# A nanobody against Bifidobacterium CTP synthase

The target sequence, from Bifidobacterium CTP synthase: MTAAAVYGINTATRHMDLIHIRTIDNRHVHDYGKVRHHHIRDDRFEMVDGVRVTPLPRTVFDCARKQSFPDALAVIEAVLRERVMSKDELERCFESLPGWNKDVALRALAPATGDTENGGEAYALGVMLEERFAMPLLQEPIVDPYNACTVYRVDFAWRDEHGGLIVAELDGRVKYKDRSMFRNGNLSETIIAEKEREERIRLVVKGMVRFSFREALERAQLVRKLESIGVPRSM

The starting nanobody, a VHH of 117 residues: QVQLVESGGGLVQAGDSLRLSCAASGRTFRLFGMGWFRQAPGKERERVASINLISGSTDYADSVKGRFTISRDNAKRTLYLQMNTLKPEDTAVYYCAAESWSGQTYWGQGTQVTVSS

The site combined helices and loops. The target's Glu91 and Glu95 faced the binder's CDR1, as did Leu106 and Arg107. Phe69, Glu130 and Arg132 met CDR2, while Ala110, Pro111 and Leu129 lay against CDR3. Met235, at the end of the target chain, reached the framework. Numbering runs sequentially along each chain, without an antibody scheme.

All structures and effects on binding described here came from prediction, and none was measured in a laboratory. Each candidate was compared with the parent sequence, the best design up to that point.

## Isoleucine 54 to leucine

The binder's Ile54, in CDR2, rested against the target's Phe69 and Glu130. The leucine form was predicted to perform worse than the parent sequence and was dropped. It could not be placed reliably on the target. Since leucine has the same size but branches farther from the backbone, shape probably mattered.

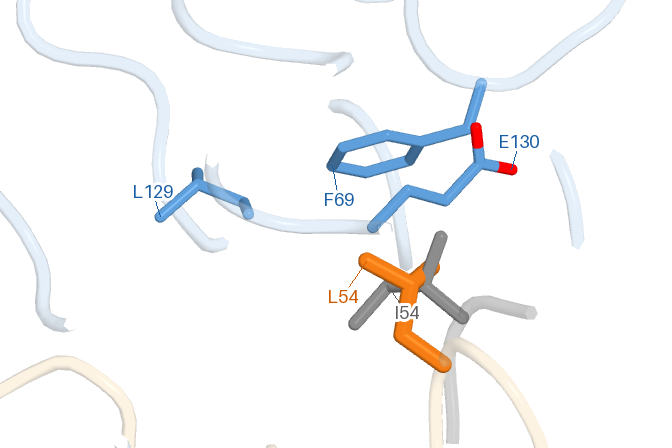
Isoleucine 54 to leucine near the target's Phe69, Leu129 and Glu130, with the old side chain gray, the new one orange and target residues blue. In every panel, a dashed line is a polar contact in that particular model; a bond that most other predictions lack is treated as absent in the text.

## Alanine 97 to proline

Ala97, at the base of the binder's CDR3, only grazed the target's Met235. On this prediction, proline left binding about the same, and alanine stayed. The proline made equally faint contact, suggesting that its rigid ring was tolerated but added nothing.

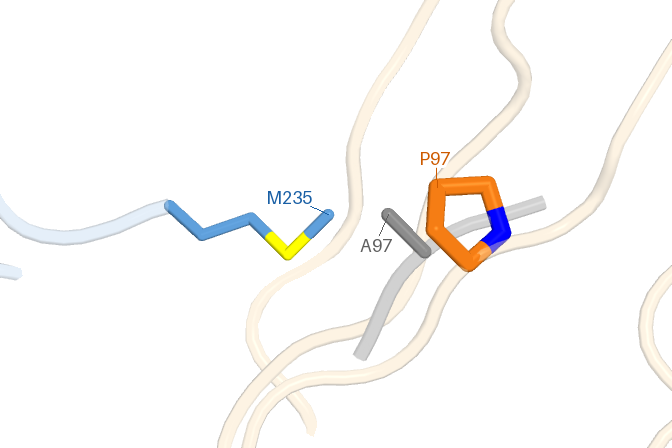
Alanine 97 to proline beside the target's Met235.

## Glycine 35 to threonine

Gly35 of the binder's CDR1 also lay just within reach of the target's Met235. Introducing threonine impaired predicted binding, so glycine was retained. No dependable complex emerged; there may have been too little room for a branched side chain.

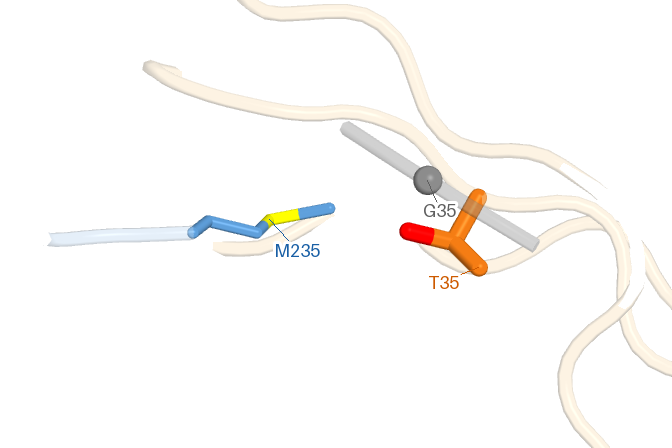
Glycine 35 to threonine near the target's Met235.

## Leucine 31 to lysine

Leu31, in the binder's CDR1, formed a hydrogen bond through its backbone to the target's Arg107. The lysine variant looked like a far worse binder in the model and was discarded. Its placement was uncertain. A positive charge near Arg107 might have been unfavorable, or the loop might have needed leucine to hold its shape.

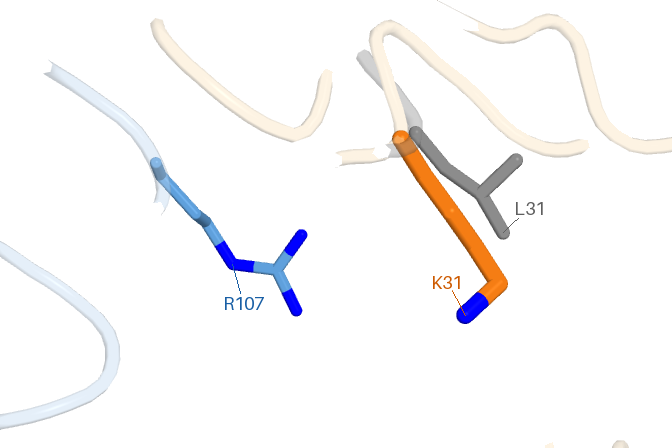
Leucine 31 to lysine, laid onto the parent's pose, with the target's Arg107.

## Isoleucine 54 to arginine

This candidate replaced the binder's Ile54, the neighbor of the target's Phe69 and Glu130, with arginine. Its computed performance fell far below the parent's, and it was set aside. Although arginine could in principle pair with Glu130, no convincing binding arrangement appeared. A long, charged chain probably suited the surface around Phe69 poorly.

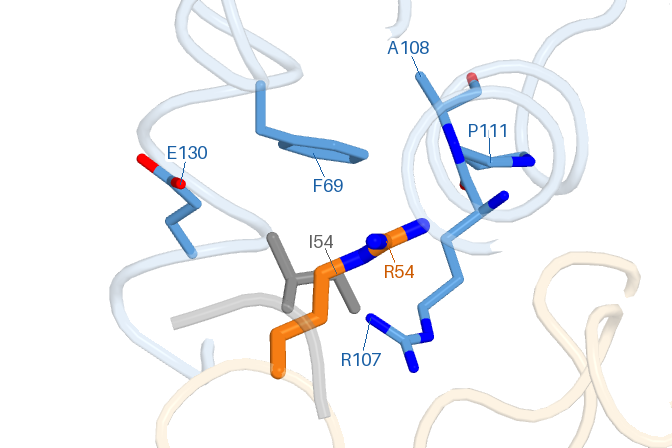
Isoleucine 54 to arginine among the target's Phe69, Arg107, Pro111 and Glu130.

## Leucine 31 to phenylalanine

Phenylalanine took the place of the binder's Leu31, whose backbone bonded to the target's Arg107. The prediction was for weaker binding, so leucine remained. Again the complex was poorly defined. Nonpolar character alone was evidently insufficient, though a backbone contact could not explain the preference for leucine.

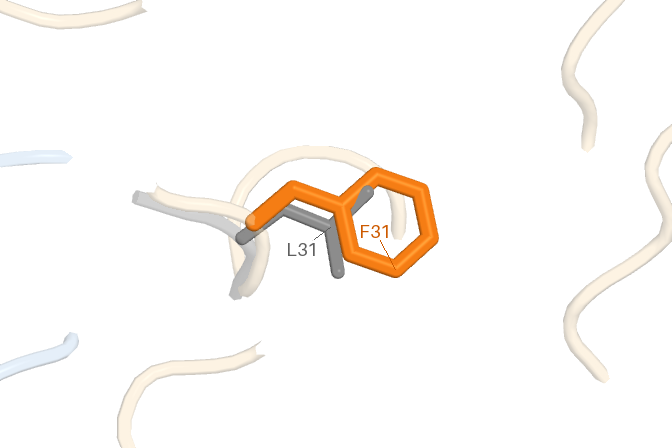
Leucine 31 to phenylalanine, with no target residue close enough to be drawn.

## Leucine 31 to threonine and alanine 98 to proline

The binder's Leu31 had its backbone bond to the target's Arg107, while Ala98 in CDR3 scarcely reached Met235. Together, threonine and proline greatly impaired modelled binding, and neither was kept. The model found no reliable way to dock this candidate. Either change might have distorted a loop, and their effects could not be separated.

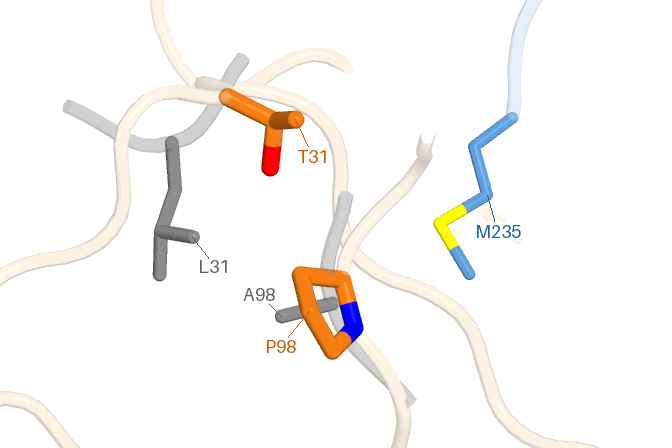
Leucine 31 to threonine and alanine 98 to proline, laid onto the parent's pose, with the target's Met235.

## Phenylalanine 32 to tyrosine and glycine 33 to threonine

In the binder's CDR1, Phe32 lay against the target's Ser234, and Gly33 brushed Met235. The double variant looked like a better binder in the prediction and became the parent sequence.

Tyr32 kept the Ser234 contact, leaned on Leu129 and formed hydrogen bonds to the backbone of Leu129 and Phe133. Thr33 settled against Met235. The tyrosine hydroxyl plausibly satisfied backbone groups that phenylalanine could not, while threonine filled space, but the gain could be credited only to the pair.

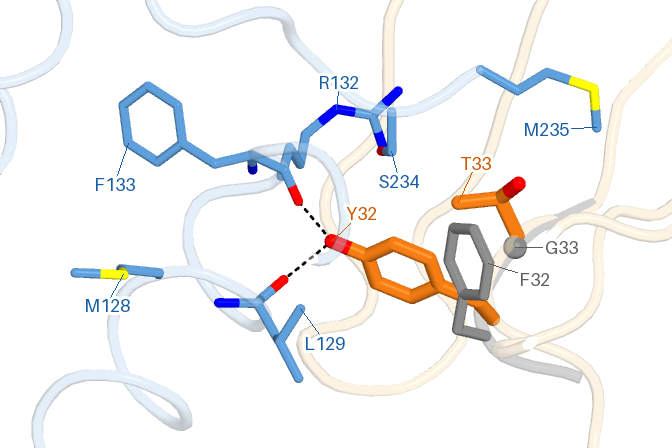
Phenylalanine 32 to tyrosine and glycine 33 to threonine near the target's Leu129, Phe133, Ser234 and Met235.

## Serine 50 to glycine

Ser50, in the binder's CDR2, made hydrogen bonds to the target's Arg132 and the backbone of Met235. The glycine form was expected to bind less well than the parent and was rejected. Gly50 held no lasting contact with the target. The binder's Asp59 gained a salt bridge to Arg132, but this apparently did not make up for the missing hydroxyl.

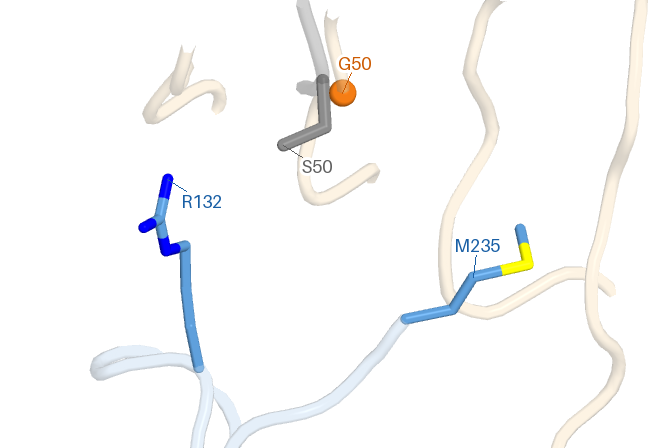
Serine 50 to glycine beside the target's Arg132 and Met235.

## Glutamate 99 to tyrosine

Glu99 of the binder's CDR3 pressed against the target's Met235 and hydrogen-bonded to its backbone. On this prediction, tyrosine weakened binding, and glutamate stayed.

Tyr99 preserved the packing but not the bond. The binder's Tyr32 also lost its contact with Leu129 and its bond to Phe133, although Leu31 recovered a backbone bond to Arg107 that the parent lacked. The bulky ring may have disturbed the neighboring CDR1.

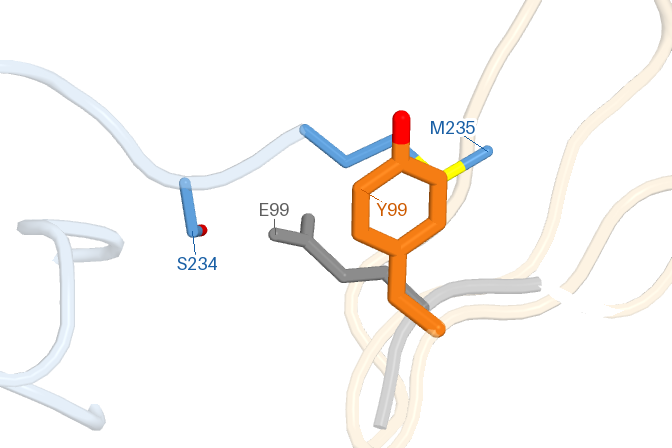
Glutamate 99 to tyrosine beside the target's Ser234 and Met235.

## Isoleucine 54 to glutamate

In the current parent, the binder's Ile54 touched the target's Phe69, Arg107 and Glu130. Introducing glutamate severely impaired computed binding, and the change was abandoned. No trustworthy complex was found. Repulsion from Glu130 may have contributed, but with both charges and leucine disfavored, the simpler inference was a need for isoleucine's nonpolar, branched shape.

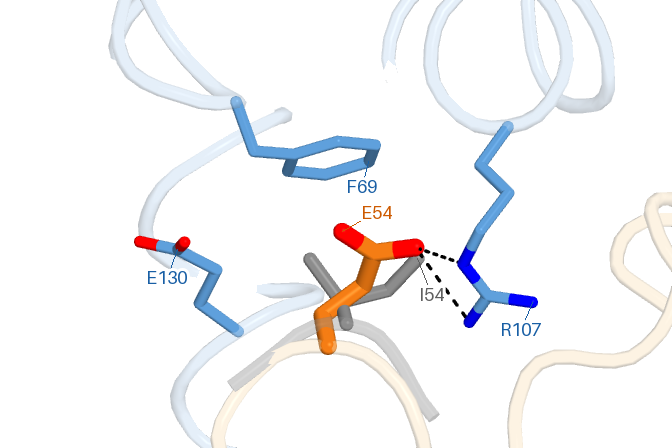
Isoleucine 54 to glutamate among the target's Phe69, Arg107 and Glu130.

## Tryptophan 101 to phenylalanine

Trp101, in the binder's CDR3, sat on the target's Ala110, Pro111 and Leu129. The phenylalanine variant looked like a far better binder in the model and became the new parent sequence.

Phe101 touched the same residues, and the binder's Ile54 now reached Leu129 as well. The smaller ring may have let CDR2 and CDR3 close more snugly on this nonpolar patch, though the contacts alone hardly explained so large a gain.

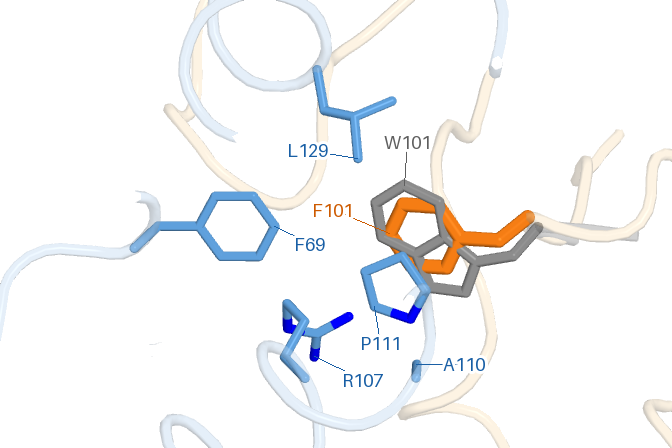
Tryptophan 101 to phenylalanine against the target's Ala110, Pro111 and Leu129.

## Arginine 27 to lysine

Arg27 of the binder's CDR1 had begun with salt bridges to the target's Glu91 and Glu95, but by now only skimmed Glu91. The lysine form was predicted to outperform the parent and replaced it.

Lys27 formed a salt bridge with Glu91. The binder's Thr28 gained a backbone hydrogen bond to the target's Arg107, and Phe101 came to rest on that arginine too. With the charge unchanged, the benefit probably came from the geometry of the shorter side chain.

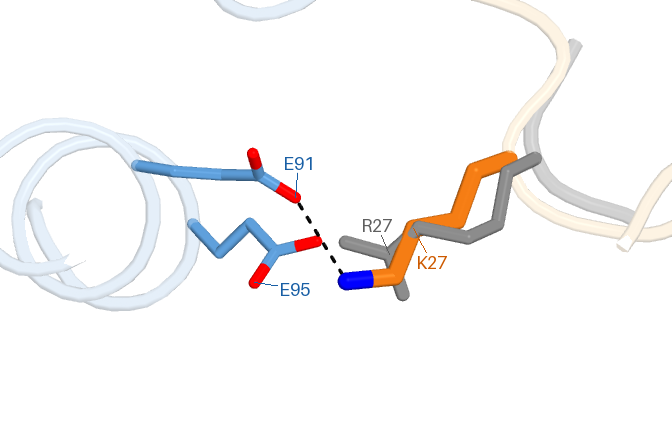
Arginine 27 to lysine facing the target's Glu91 and Glu95.

## Phenylalanine 29 to tyrosine

The binder's Phe29, in CDR1, lay across the target's Glu91 and Leu106. On this prediction, tyrosine made little difference to binding, and phenylalanine was kept. Tyr29 retained the packing and added hydrogen bonds to Glu91 and Glu95. These may merely have replaced bonds to water, yielding little net benefit.

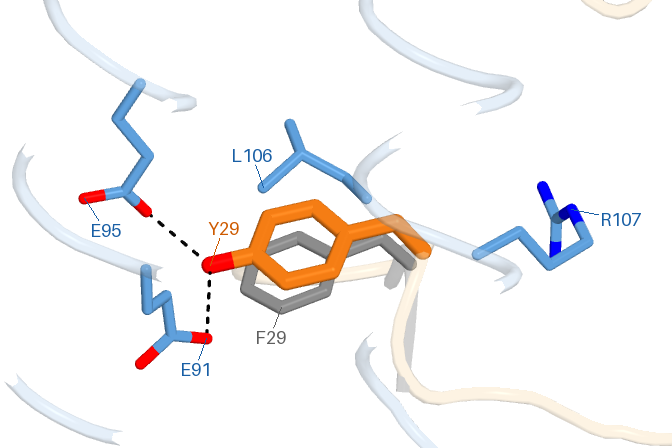
Phenylalanine 29 to tyrosine near the target's Glu91, Glu95 and Leu106.

## Tyrosine 32 to arginine

The binder's Tyr32 bonded to the backbone of the target's Leu129 and Phe133 and lay against both, as well as Ser234. Introducing arginine had no clear effect on predicted binding, so tyrosine remained.

Arg32 kept the backbone bonds but packed only against Ser234. In CDR1, Lys27 gained a salt bridge and Phe29 a contact with the target's Glu95. In CDR2, Asn52 switched its bond from the backbone of Leu129 to that of Glu130, which Ser55 released. Gains and losses seemed to balance, and either long donor apparently served at position 32.

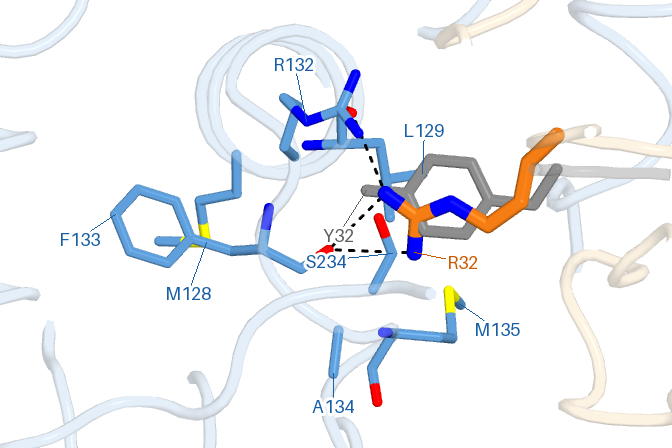
Tyrosine 32 to arginine near the target's Leu129, Phe133 and Ser234.

## Phenylalanine 101 to isoleucine

The binder's Phe101 covered the target's Arg107, Ala110, Pro111 and Leu129. The isoleucine variant looked like a far worse binder in the prediction and was not pursued.

Ile101 held Ala110 and Pro111 and reached Met135, but lost Arg107 and Leu129. The binder's Ser55 gained contact with Glu130. Taken with the tryptophan result, this suggested that the patch suited a flat ring of moderate size.

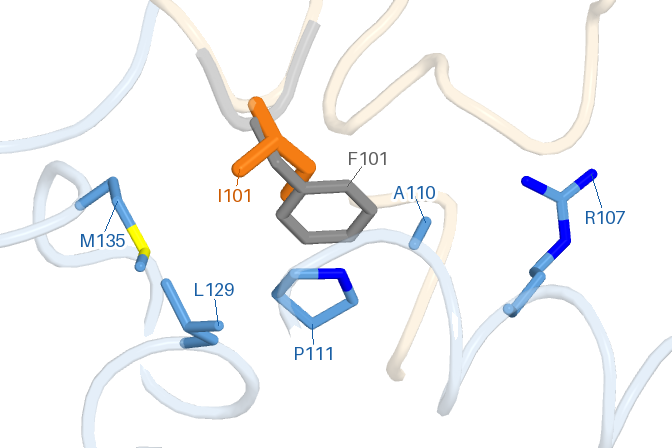
Phenylalanine 101 to isoleucine among the target's Arg107, Ala110, Pro111, Leu129 and Met135.

## Phenylalanine 29 to tyrosine and isoleucine 54 to valine

The binder's Phe29 touched the target's Glu91 and Leu106, and Ile54 touched Phe69, Leu129 and Glu130. With both changed, computed performance was on a par with the parent, which was retained.

Tyr29 again bonded to Glu91 and Glu95, while Val54 kept Phe69 and Glu130 but lost Leu129. The binder's Ser55 moved against Glu130, and Thr28 lost its bond to Arg107. Since Tyr29 alone had been neutral, valine appeared tolerated, perhaps because it branches at the beta carbon as isoleucine does.

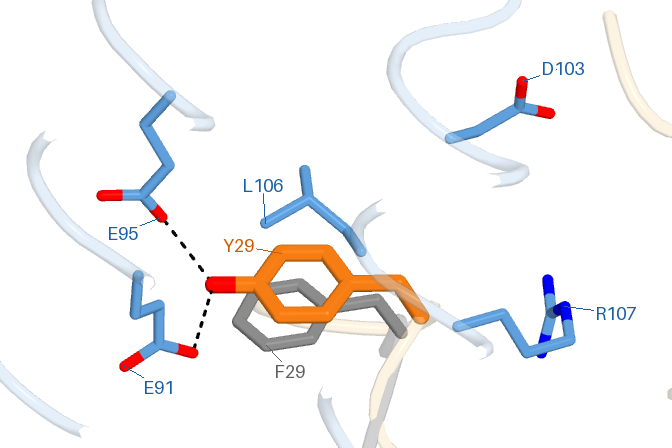
Phenylalanine 29 to tyrosine near the target's Glu91, Glu95 and Leu106.

## The resulting design

The best design carried arginine 27 to lysine, phenylalanine 32 to tyrosine, glycine 33 to threonine and tryptophan 101 to phenylalanine. It was predicted to bind far better than the starting nanobody, with a confidently modelled interface.

Its sequence: QVQLVESGGGLVQAGDSLRLSCAASGKTFRLYTMGWFRQAPGKERERVASINLISGSTDYADSVKGRFTISRDNAKRTLYLQMNTLKPEDTAVYYCAAESFSGQTYWGQGTQVTVSS

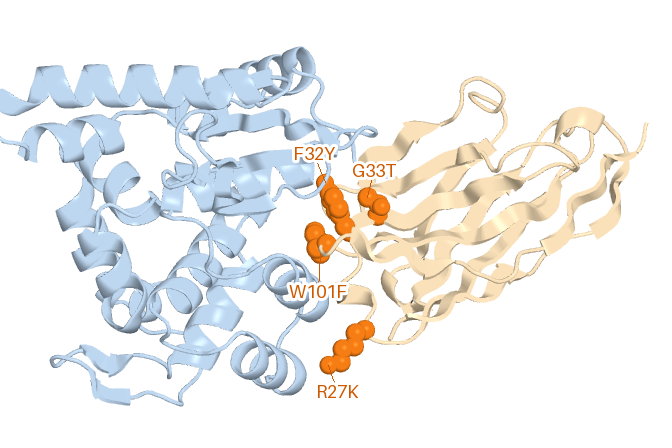
The whole final complex, with the target pale blue, the binder pale orange and side chains that differ from the start as orange spheres.

## What the target wanted from a binder

The predictions favored compact nonpolar side chains around the target's Phe69, Pro111 and Leu129. Binder position 101 did best with phenylalanine, far ahead of tryptophan or isoleucine. Position 54 suited a beta-branched residue, isoleucine or apparently valine, and disfavored leucine and either charge.

Near the target's Glu91, they favored lysine over arginine at binder position 27, alongside Arg30 and an aromatic ring at 29. Position 32 suited a long hydrogen-bond donor, tyrosine or arginine, reaching the backbone of Leu129 and Phe133, in designs that also carried Thr33.

Around the target's Arg132 and Met235, the predictions favored keeping the binder's Ser50 and Glu99 with their hydrogen bonds. They also argued against replacing Leu31 or enlarging Gly35, even though neither made a substantial side-chain contact with the target.